Antibody Fv design against MLP-like protein 328

The target was MLP-like protein 328 (MLP328) from Arabidopsis thaliana.

Target sequence: MATSGTYVTEVPLKGSAEKHYKRWRSENHLFPDAIGHHIQGVTIHDGEWDSHGAIKIWNYTCDGKPEVFKERREIDDENMAVTFRGLEGHVMEQLKVYDVIFQFIQKSPDDIICKITMIWEKQNDDMPEPSNYMKFVKSLAADMDDHVLKA

The site considered here lay across several beta strands and the helices and loops beside them, a surface that mixed hydrophobic, polar and charged residues. The binder was an antibody Fv, which at the outset could not be placed reliably on the target.

Starting design: VH: EVQLVQSGAEVKKPGSSVKVSCKASGGTFSSYAIGWVRQAPGQGLEWMGGIIPIFGTADYAQKFQGRVTITADESTTTAYMELSGLTSDDTAVYYCAREGDYWYGMDVWGQGTTVTVSS VL: EIVLTQSPDFQSVTPKEKVTITCRASQSIGSSLHWYQQKPDQPPKLLIKYASQSFSGVPSRFSGSGSGTDFTLTINGLEAEDAGTYYCHQSRSLPYTFGPGTKVDIK

Modelled complex:
């Protein structure tokens, strides 16, 4: 039984990798309007909105339950990747490590992949693996697809 | 249905402290922010700070940093705001309010607690 | 910190007429702006959340619009019970801030 691990998945999206990356990197304020049944709010807690090392608080609904999550982000413009490092929240009661990397990769002029990597460690052996959170973040990427301008 | 009930009115001398309670009932407590907003007579609304109970730490407006302490007790579903070093300028109605879906505004408000600071 | 301004400071309006209140943010807040009504000696009540979404039980004459830095609350057909003070509030960035308020009276 694994107490830590890494989940990796790919979500096929349409349009421009750069525009999808911009949404996740810099335009989190658009999430409640676009996918409000998942994400109800995003607030900057510390740092600048677009900056590497900024801390943001997310209000979201996962499996019908309202939850809150505080993350420090790492921005990698060269690879069009943003990492959300878990600091506090409901997920951190289950996990002591919870880091989620969203990377956007252009495959052809109109086809991209969002590669989602989730690095996790349980608080203890009795906690479940975070498959529900992986399902949740996959749905965020998939549902945001329709709300990013195609180019 | 979520309700917020605050402690009663207080009359305080300058230099003292006041601690106002805000009891939540009906609904989830741990994930929703409880904010504290004051209103001096004839004036507008002023956000003092807030807490998300599961985090256990509060955020404060800079004006109140160092004078205000906001806490939450999940076992009693009660939030508290303590303001120290009171002056006559602190005479106001103090509200607690809950954010509904955290970022969608303050959907539930307490009845208000009048604090009067006079010598 | 994000400064919110409101215009006008005060309106005296004939019943059944349209009221328009504006709120301007010192920097973009997306749609993270909310509107409250406060009547004398009462706590504020949420009217419009997230720029344009009516809160439960709010009469249809109230509507909100805008995004970014410029936002509007509209009361289309003012009624006597609408007299009071209206505040905008941003939740994009801590610390949260309120606008200074717009008082609406009935002529």
């Amino acid at each position: 039984m694994a107490t830590s691990g890494t989940y990796v998945t790919e979500v096929p999206l349409k349009g421009s990798a750069e525009k999808h990356y911009k949404r996740w990197r810099s335009e989190n304020h658009l999430f409640p309007d676009a996918i409000g049944h998942h994400i109800q709010g995003v607030t900057i807690h510390d740092g600048e909105w677009d900056s590497h090392g900024a801390i943001k608080i997310w209000n979201y609904t996962c499996d019908g339950k309202p939850e809150v999550f505080k993350e420090r982000r790492e921005i990698d413009d060269e690879n069009m990747a943003v990492t959300f490092r878990g600091l506090e929240g409901h997920v951190m009661e289950q996990l002591k490590v919870y880091d989620v990397i969203f990377q956007f990769i252009q495959k052809s002029p109109d086809d991209i992949i969002c590669k989602i990597t989730m690095i996790w460690e349980k608080q203890n052996d009795d906690m479940p693996e975070p498959s529900n959170y992986m399902k949740f973040v996959k749905s965020l990427a998939a549902d945001m697809d329709d709300h990013v301008l195609k180019a | 249905e979520v309700q917020l009930v605050q402690s009663g009115a207080e009359v305080k001398k300058p230099g003292s402290s006041v601690k106002v309670s805000c009891k939540a009932s009906g609904g989830t407590f741990s994930s929703y922010a409880i904010g504290w907003v004051r209103q001096a007579p004839g004036q507008g609304l002023e956000w003092m700070g807030g807490i998300i109970p599961i985090f256990g730490t509060a955020d404060y407006a800079q004006k109140f940093q160092g004078r205000v302490t906001i806490t939450a007790d999940e076992s009693t579903t009660t939030a508290y705001m303590e303001l120290s070093g009171l002056t006559s300028d602190d005479t106001a109605v103090y509200y607690c309010a809950r954010e509904g879906d955290y970022w969608y505004g303050m959907d539930v408000w307490g009845q208000g607690t009048t604090v009067t600071v006079s010598s | 910190e994000i400064v919110l301004t409101q215009s006008p400071d005060f309106q005296s309006v004939t019943p059944k007429e349209k009221v328009t209140i504006t709120c301007r943010a010192s920097q973009s807040i997306g749609s993270s702006l909310h509107w409250y009504q406060q009547k004398p000696d009462q706590p504020p009540k949420l009217l419009i959340k997230y720029a344009s979404q009516s809160f439960s039980g709010v009469p249809s004459r109230f509507s909100g619009s805008g995004s970014g830095t410029d936002f509007t609350l509209t009361i289309n057909g003012l009624e006597a019970e609408d007299a009071g003070t209206y505040y905008c509030h941003q939740s994009r960035s801590l610390p949260y801030t309120f606008g200074p308020g717009t008082k609406v009276d009935i002529k």

All structures and effects on binding were computed rather than measured, each verdict reflecting how a structure prediction model judged the interface. A script made each mutant from the incumbent, the best design up to that point. Binder residues carry the label VH or VL, and unlabelled residues belong to the target. Numbering runs sequentially along each chain and follows no antibody scheme.

Mutant 1. VH F55Y in CDR-H2 and VL R92S in CDR-L3 were together predicted to leave binding as poor as before. One replacement added a hydroxyl to an aromatic ring, and the other exchanged a long, positive side chain for a small, polar one. Neither design had a trustworthy docking position, so no contacts could explain the result. The starting design remained the incumbent.

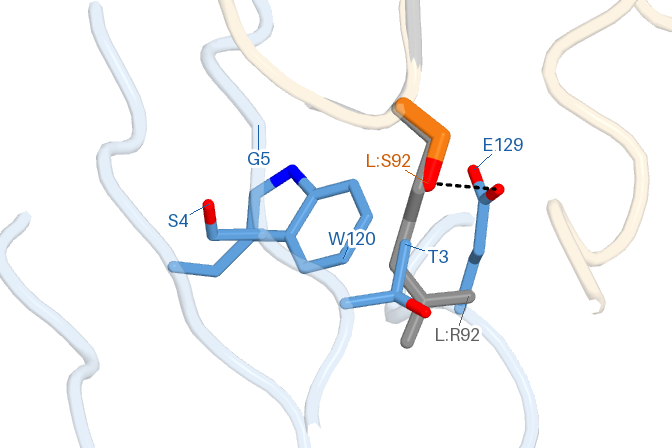
VL R92S near target T3, S4, G5, W120 and E129, with the old binder overlaid on the new pose, the old side chain gray, the new one orange and target residues blue. These views use one predicted model apiece and draw its polar contacts as dashes; only those that persist from model to model count as bonds in the text.

Mutant 2. VH D101Y in CDR-H3, paired with VL R92S, was predicted to improve binding greatly. The Fv now took up a definite position, with VH Y101 against P66 and a backbone-to-backbone hydrogen bond between VL S92 and the strand residue I44. Such a bond needs close approach, which serine may have allowed more readily than arginine. However, the same serine had not sufficed alongside VH F55Y, so the gain could be assigned only to the pair. Both replacements entered the incumbent.

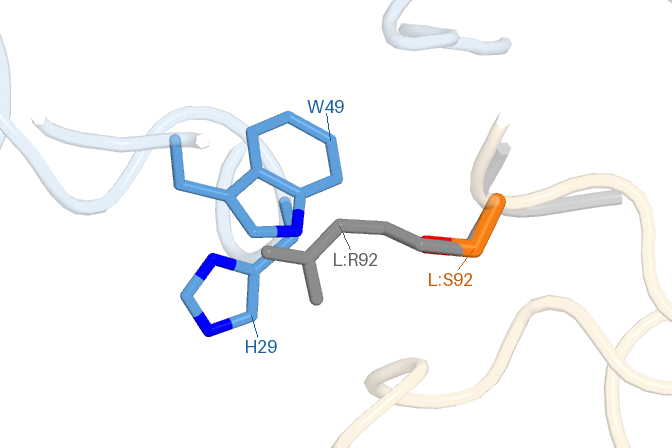
VL R92S, shown with target H29 and W49.

Mutant 3. VH W103Q in CDR-H3 was expected neither to help nor to hurt. The tryptophan had rested on I57, whereas the smaller, polar glutamine only grazed Q40, and VH Y104 lost its packing on Q40. Meanwhile VH I52 reached I57, and VH Y101 lay against Y60 and hydrogen-bonded to its backbone. These new contacts may have offset the loss of the ring. The replacement was not kept.

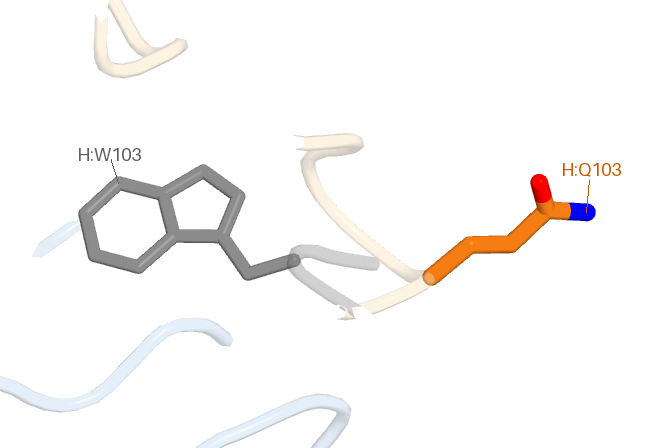
VH W103Q, with the old binder overlaid on the new pose and no target residue near enough to draw.

Mutant 4. VH Y101D and VH Y104F, both in CDR-H3, were predicted to be harmless but no help. VH D101 gave up P66 and only brushed Q40, while VH F104 shifted from Q40 onto G41, V42, T43 and N59, a strand surface plausibly suited to a flat ring. In CDR-H1, VH S31 and VH Y32 took over P66, and VH S30 hydrogen-bonded to H90. Contacts seemed to have been redistributed without net gain, and the incumbent stood.

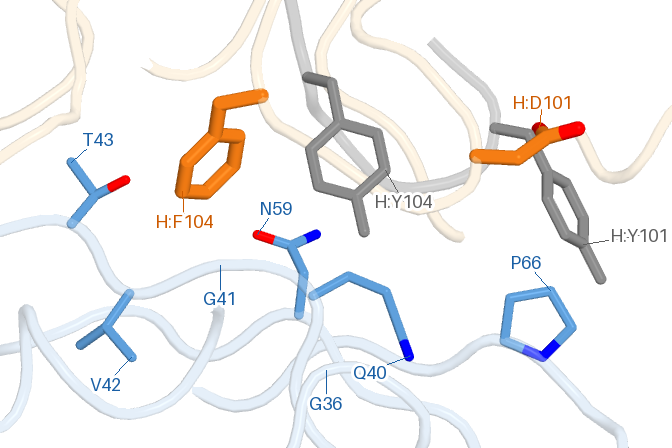
VH Y104F and VH Y101D among target Q40, G41, V42, T43, N59 and P66.

Mutant 5. VH S31D in CDR-H1, with VH Y101D, was expected to help slightly. VH S31 had made glancing contact with V68 and H90, and VH Y101 had leaned on P66, but neither aspartate held a steady contact. The contacts therefore did not explain the gain, although they showed that the docked position did not require VH Y101. This mutant became the incumbent, differing from the start only by VH S31D and VL R92S.

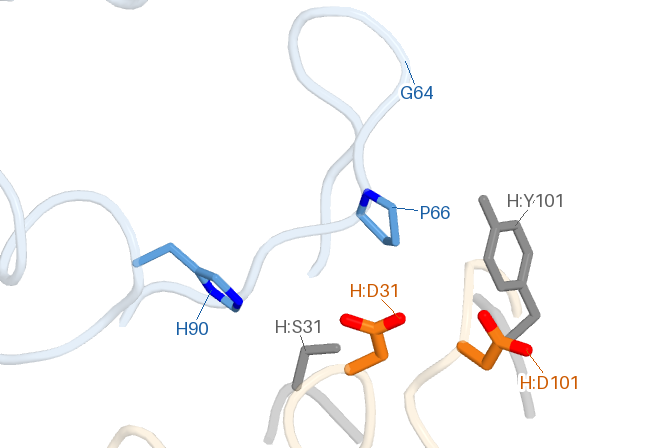
VH S31D and VH Y101D, shown with target G64, P66 and H90.

Mutant 6. VH F55N in CDR-H2 and VH Y102V in CDR-H3 were predicted to impair binding severely. VH F55 had nestled among I57, V68, K70, E88 and G89, and VH Y102 had lain against Q40 and P66. Without the two rings, the Fv could no longer be placed with confidence. A small, polar asparagine was probably a poor cover for the hydrophobic I57 and V68, though its effect could not be separated from that of the valine. Both replacements were discarded.

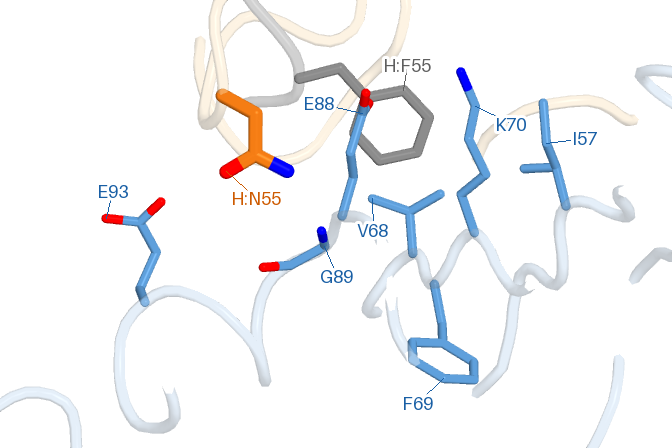
VH F55N beside target I57, V68, F69, K70, E88, G89 and E93.

Mutant 7. VH S30R and VH D31S, neighbours in CDR-H1, were predicted to be helpful. Neither old side chain had engaged the target steadily. Now VH R30 formed a salt bridge with E93 and the restored VH S31 hydrogen-bonded to H90, both partners being helical residues. A loop turned from negative to positive plausibly suited the nearby glutamate. Elsewhere, VH Y104 gained packing on P32 and VL Y96 on T43. Both replacements were carried forward.

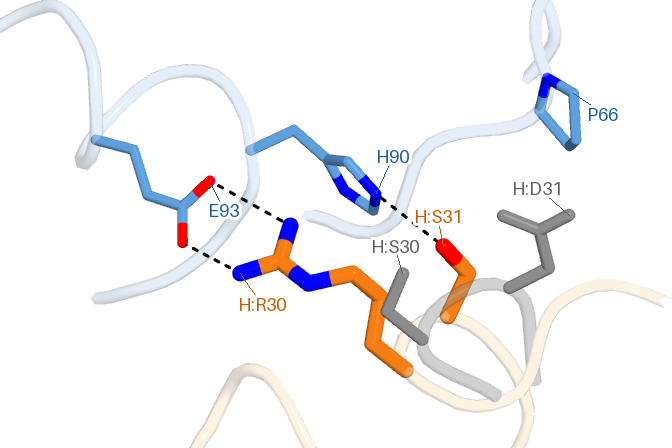
VH S30R and VH D31S, shown with target P66, H90 and E93.

Mutant 8. For VL S32Y in CDR-L1 with VL S93R in CDR-L3, the prediction was a slight improvement in binding. VL S32 had lacked a stable partner, whereas the tyrosine reached H29, P32 and V42 and hydrogen-bonded to the V42 backbone. VL S93 had only skimmed T43 and I44, whereas the arginine lay along I44, hydrogen-bonded to the G47 backbone and formed a salt bridge with E48. The longer side chains apparently spanned gaps that serine could not, although VH Y104 lost its packing on P32. The pair joined the incumbent.

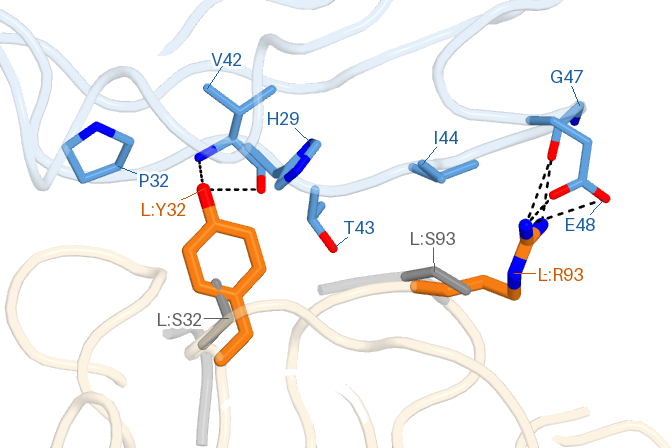
VL S32Y and VL S93R among target H29, P32, V42, I44, G47 and E48.

Mutant 9. VH F55K, VH Y102L and VH W103S were together expected to hurt badly. VH F55 had covered I57, V68, F69, K70, E88 and G89, VH Y102 had touched T43, and VH W103 had spread over Q40 to T43 and I57 to N59. With all three rings gone, no reliable docking position remained. Loss of broad aromatic packing on the strands was the likely cause, but no single replacement could be blamed. The incumbent was retained.

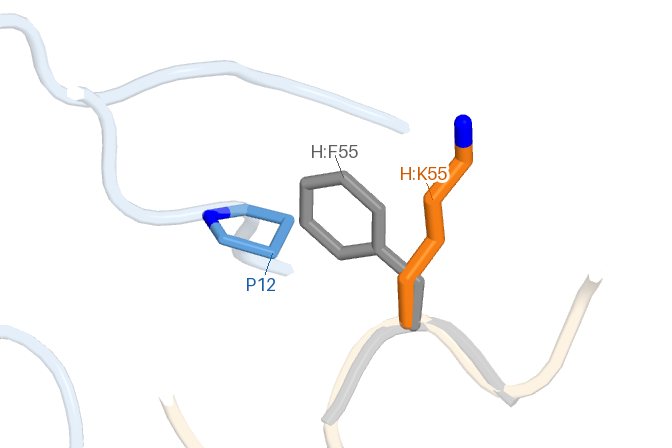
VH F55K near target P12, with the old binder overlaid on the new pose.

Mutant 10. VH R30K, VH Y32I and VH Y102L were predicted to leave binding about the same. The lysine preserved the salt bridge with E93, the isoleucine lost the tyrosine's contact with P66, and the leucine extended from T43 to G41, V42, I57 and N59. Hydrogen bonds appeared from the VH G56 backbone to E88, from VH D101 to N59 and from VH W103 to the Q40 backbone. Against this, VH S31 lost its bond to H90, and packing lapsed between VH I52 and V68 and between VL Y32 and V42. The mutant was not adopted, but its tolerance of VH Y102L suggested that mutant 9 had suffered mainly from its other replacements.

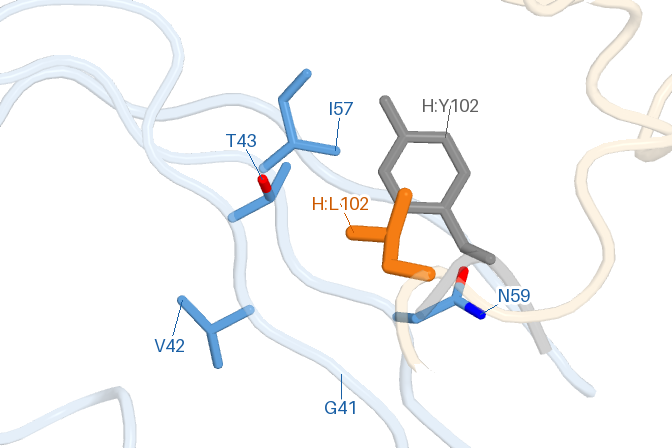
VH Y102L beside target G41, V42, T43, I57 and N59.

Mutant 11. VH G35S in CDR-H1 and VH G50W in CDR-H2 were predicted to be harmless, with no clear benefit. Neither glycine had made a lasting target contact. The serine made none either, and the tryptophan, despite its bulk, only grazed T43 and I57. VH W103 gained V68 and VH Y104 hydrogen-bonded to the Q40 backbone, while VL Y32 stopped packing on V42 and VL Y50 on P32. These shifts seemed to cancel, and the incumbent stayed.

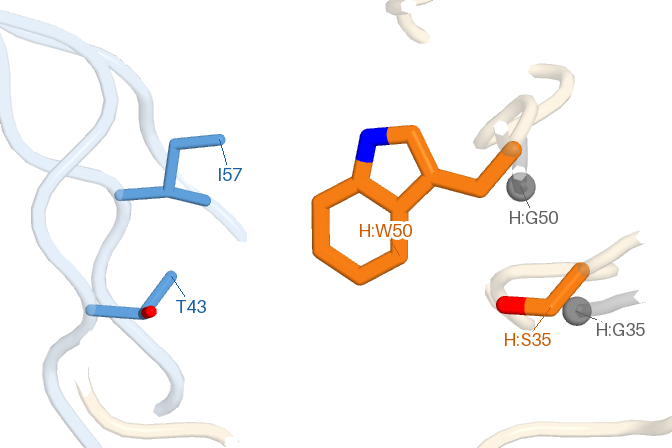
VH G35S and VH G50W, shown with target T43 and I57.

Mutant 12. VH G35S and VH G50W, now joined by VH E99Y in CDR-H3, were predicted to improve binding. Comparison with mutant 11 singled out VH E99Y as the helpful change in this background, yet neither the glutamate nor the tyrosine steadily touched the target. VH S35 again had no partner, and VH W50 only brushed T43 and I57. VL Y96 gained a hydrogen bond to T43, while VL Y32 lost its packing on V42 and VL Y50 lost both its packing on P32 and its bond to D33. The benefit was presumably indirect, perhaps through the shape of CDR-H3 or the removal of a charge at its base. All three replacements were kept.

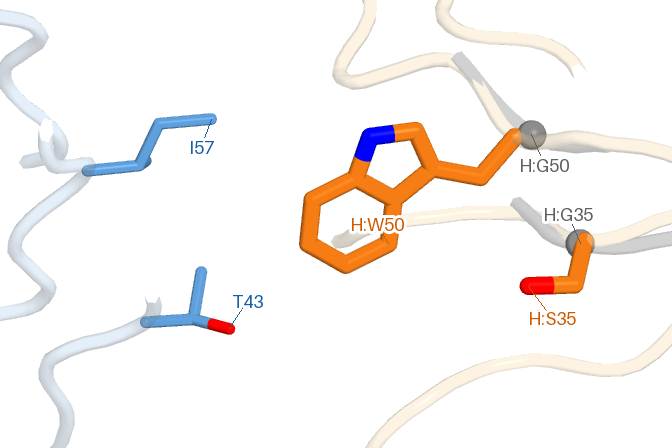
VH G50W and VH G35S near target T43 and I57.

Mutant 13. VH W50T with VL Y32I was expected to make little difference. The threonine surrendered the tryptophan's marginal contacts with T43 and I57. VL Y32 had packed against H29 and bonded to its backbone, whereas the isoleucine, which has no hydroxyl, found a hydrophobic partner in W49. VH Y32 gained P66, VH Y104 gained P32, VH W103 traded G41 and W58 for V68, and VH F55 lost F69. Neither replaced ring appeared essential, but the incumbent was unchanged.

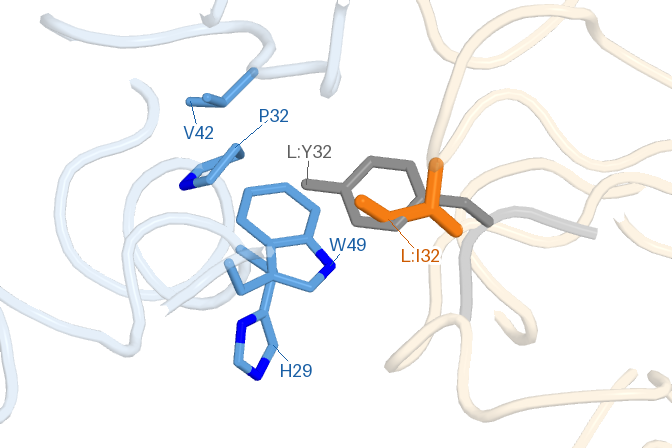
VL Y32I among target H29, P32, V42 and W49.

Mutant 14. VH S35G, VH W103Y and VH Y104W were together expected to help. VH W103 had covered G41, T43, I57, W58 and N59, while VH Y104 had scarcely reached P32 and Q40. After the swap, VH W104 took over G41, T43, I57 and N59, and VH Y103 packed against P32 and made a backbone-to-backbone hydrogen bond with Q40. VL Y50 also regained its bond to D33. Engaging both rings may explain the gain, although the return to glycine at VH 35, still without a target contact, could have contributed. This mutant became the incumbent.

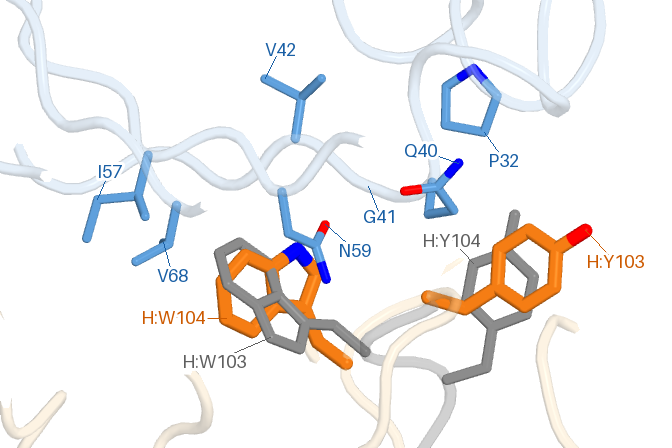
VH W103Y and VH Y104W, shown with target P32, Q40, G41, V42, I57, N59 and V68.

Mutant 14 was the best design overall, with a confidently modelled interface and far better predicted binding than the start. It carried VH S30R, VH G50W, VH E99Y, VH W103Y and VH Y104W, together with VL S32Y, VL R92S and VL S93R.

Final design: VH: EVQLVQSGAEVKKPGSSVKVSCKASGGTFRSYAIGWVRQAPGQGLEWMGWIIPIFGTADYAQKFQGRVTITADESTTTAYMELSGLTSDDTAVYYCARYGDYYWGMDVWGQGTTVTVSS VL: EIVLTQSPDFQSVTPKEKVTITCRASQSIGSYLHWYQQKPDQPPKLLIKYASQSFSGVPSRFSGSGSGTDFTLTINGLEAEDAGTYYCHQSSRLPYTFGPGTKVDIK

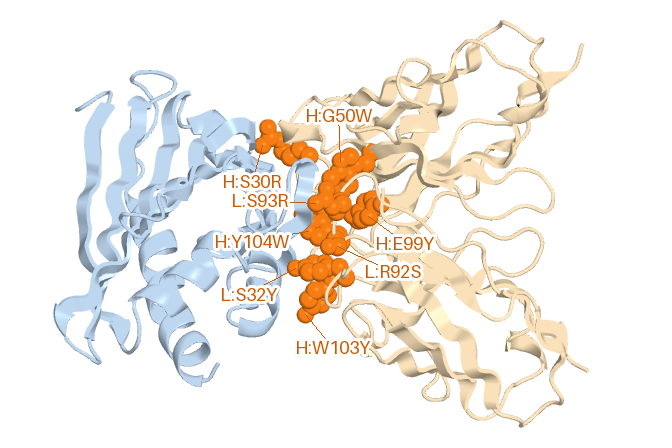
The whole final complex, with the target pale blue, the binder pale orange and side chains that differ from the start as orange spheres.

The predictions favored aromatic cover for the target's strands. VH F55, flanked by VH I52 and VH I54, occupied the patch around I57, V68 and G89, while VH W104 lay over G41, T43, I57 and N59 and VH Y103 reached P32. They also favored a close approach by CDR-L3, with a small serine at VL 92, backbone hydrogen bonds from VL S92 and VL L94 to I44, and VL Y96 bonded to T43.

Around this core, the predictions favored long, positive side chains facing glutamates: arginine or lysine at VH 30 for E93, and arginine at VL 93 for E48. Hydrogen bonds from VH S31 to H90, VH D59 to H45 and VL Y50 to D33 completed the rim. Tyrosine was preferred to glutamate at VH 99 despite making no steady contact, while VH 50, VH 102 and VL 32 tolerated more than one side chain.

The main thing to avoid, on these predictions, was replacing VH F55 with a polar or charged residue while also stripping rings from CDR-H3. No mutant lacking that phenylalanine docked reliably, even with tyrosine in its place, although it was never replaced alone.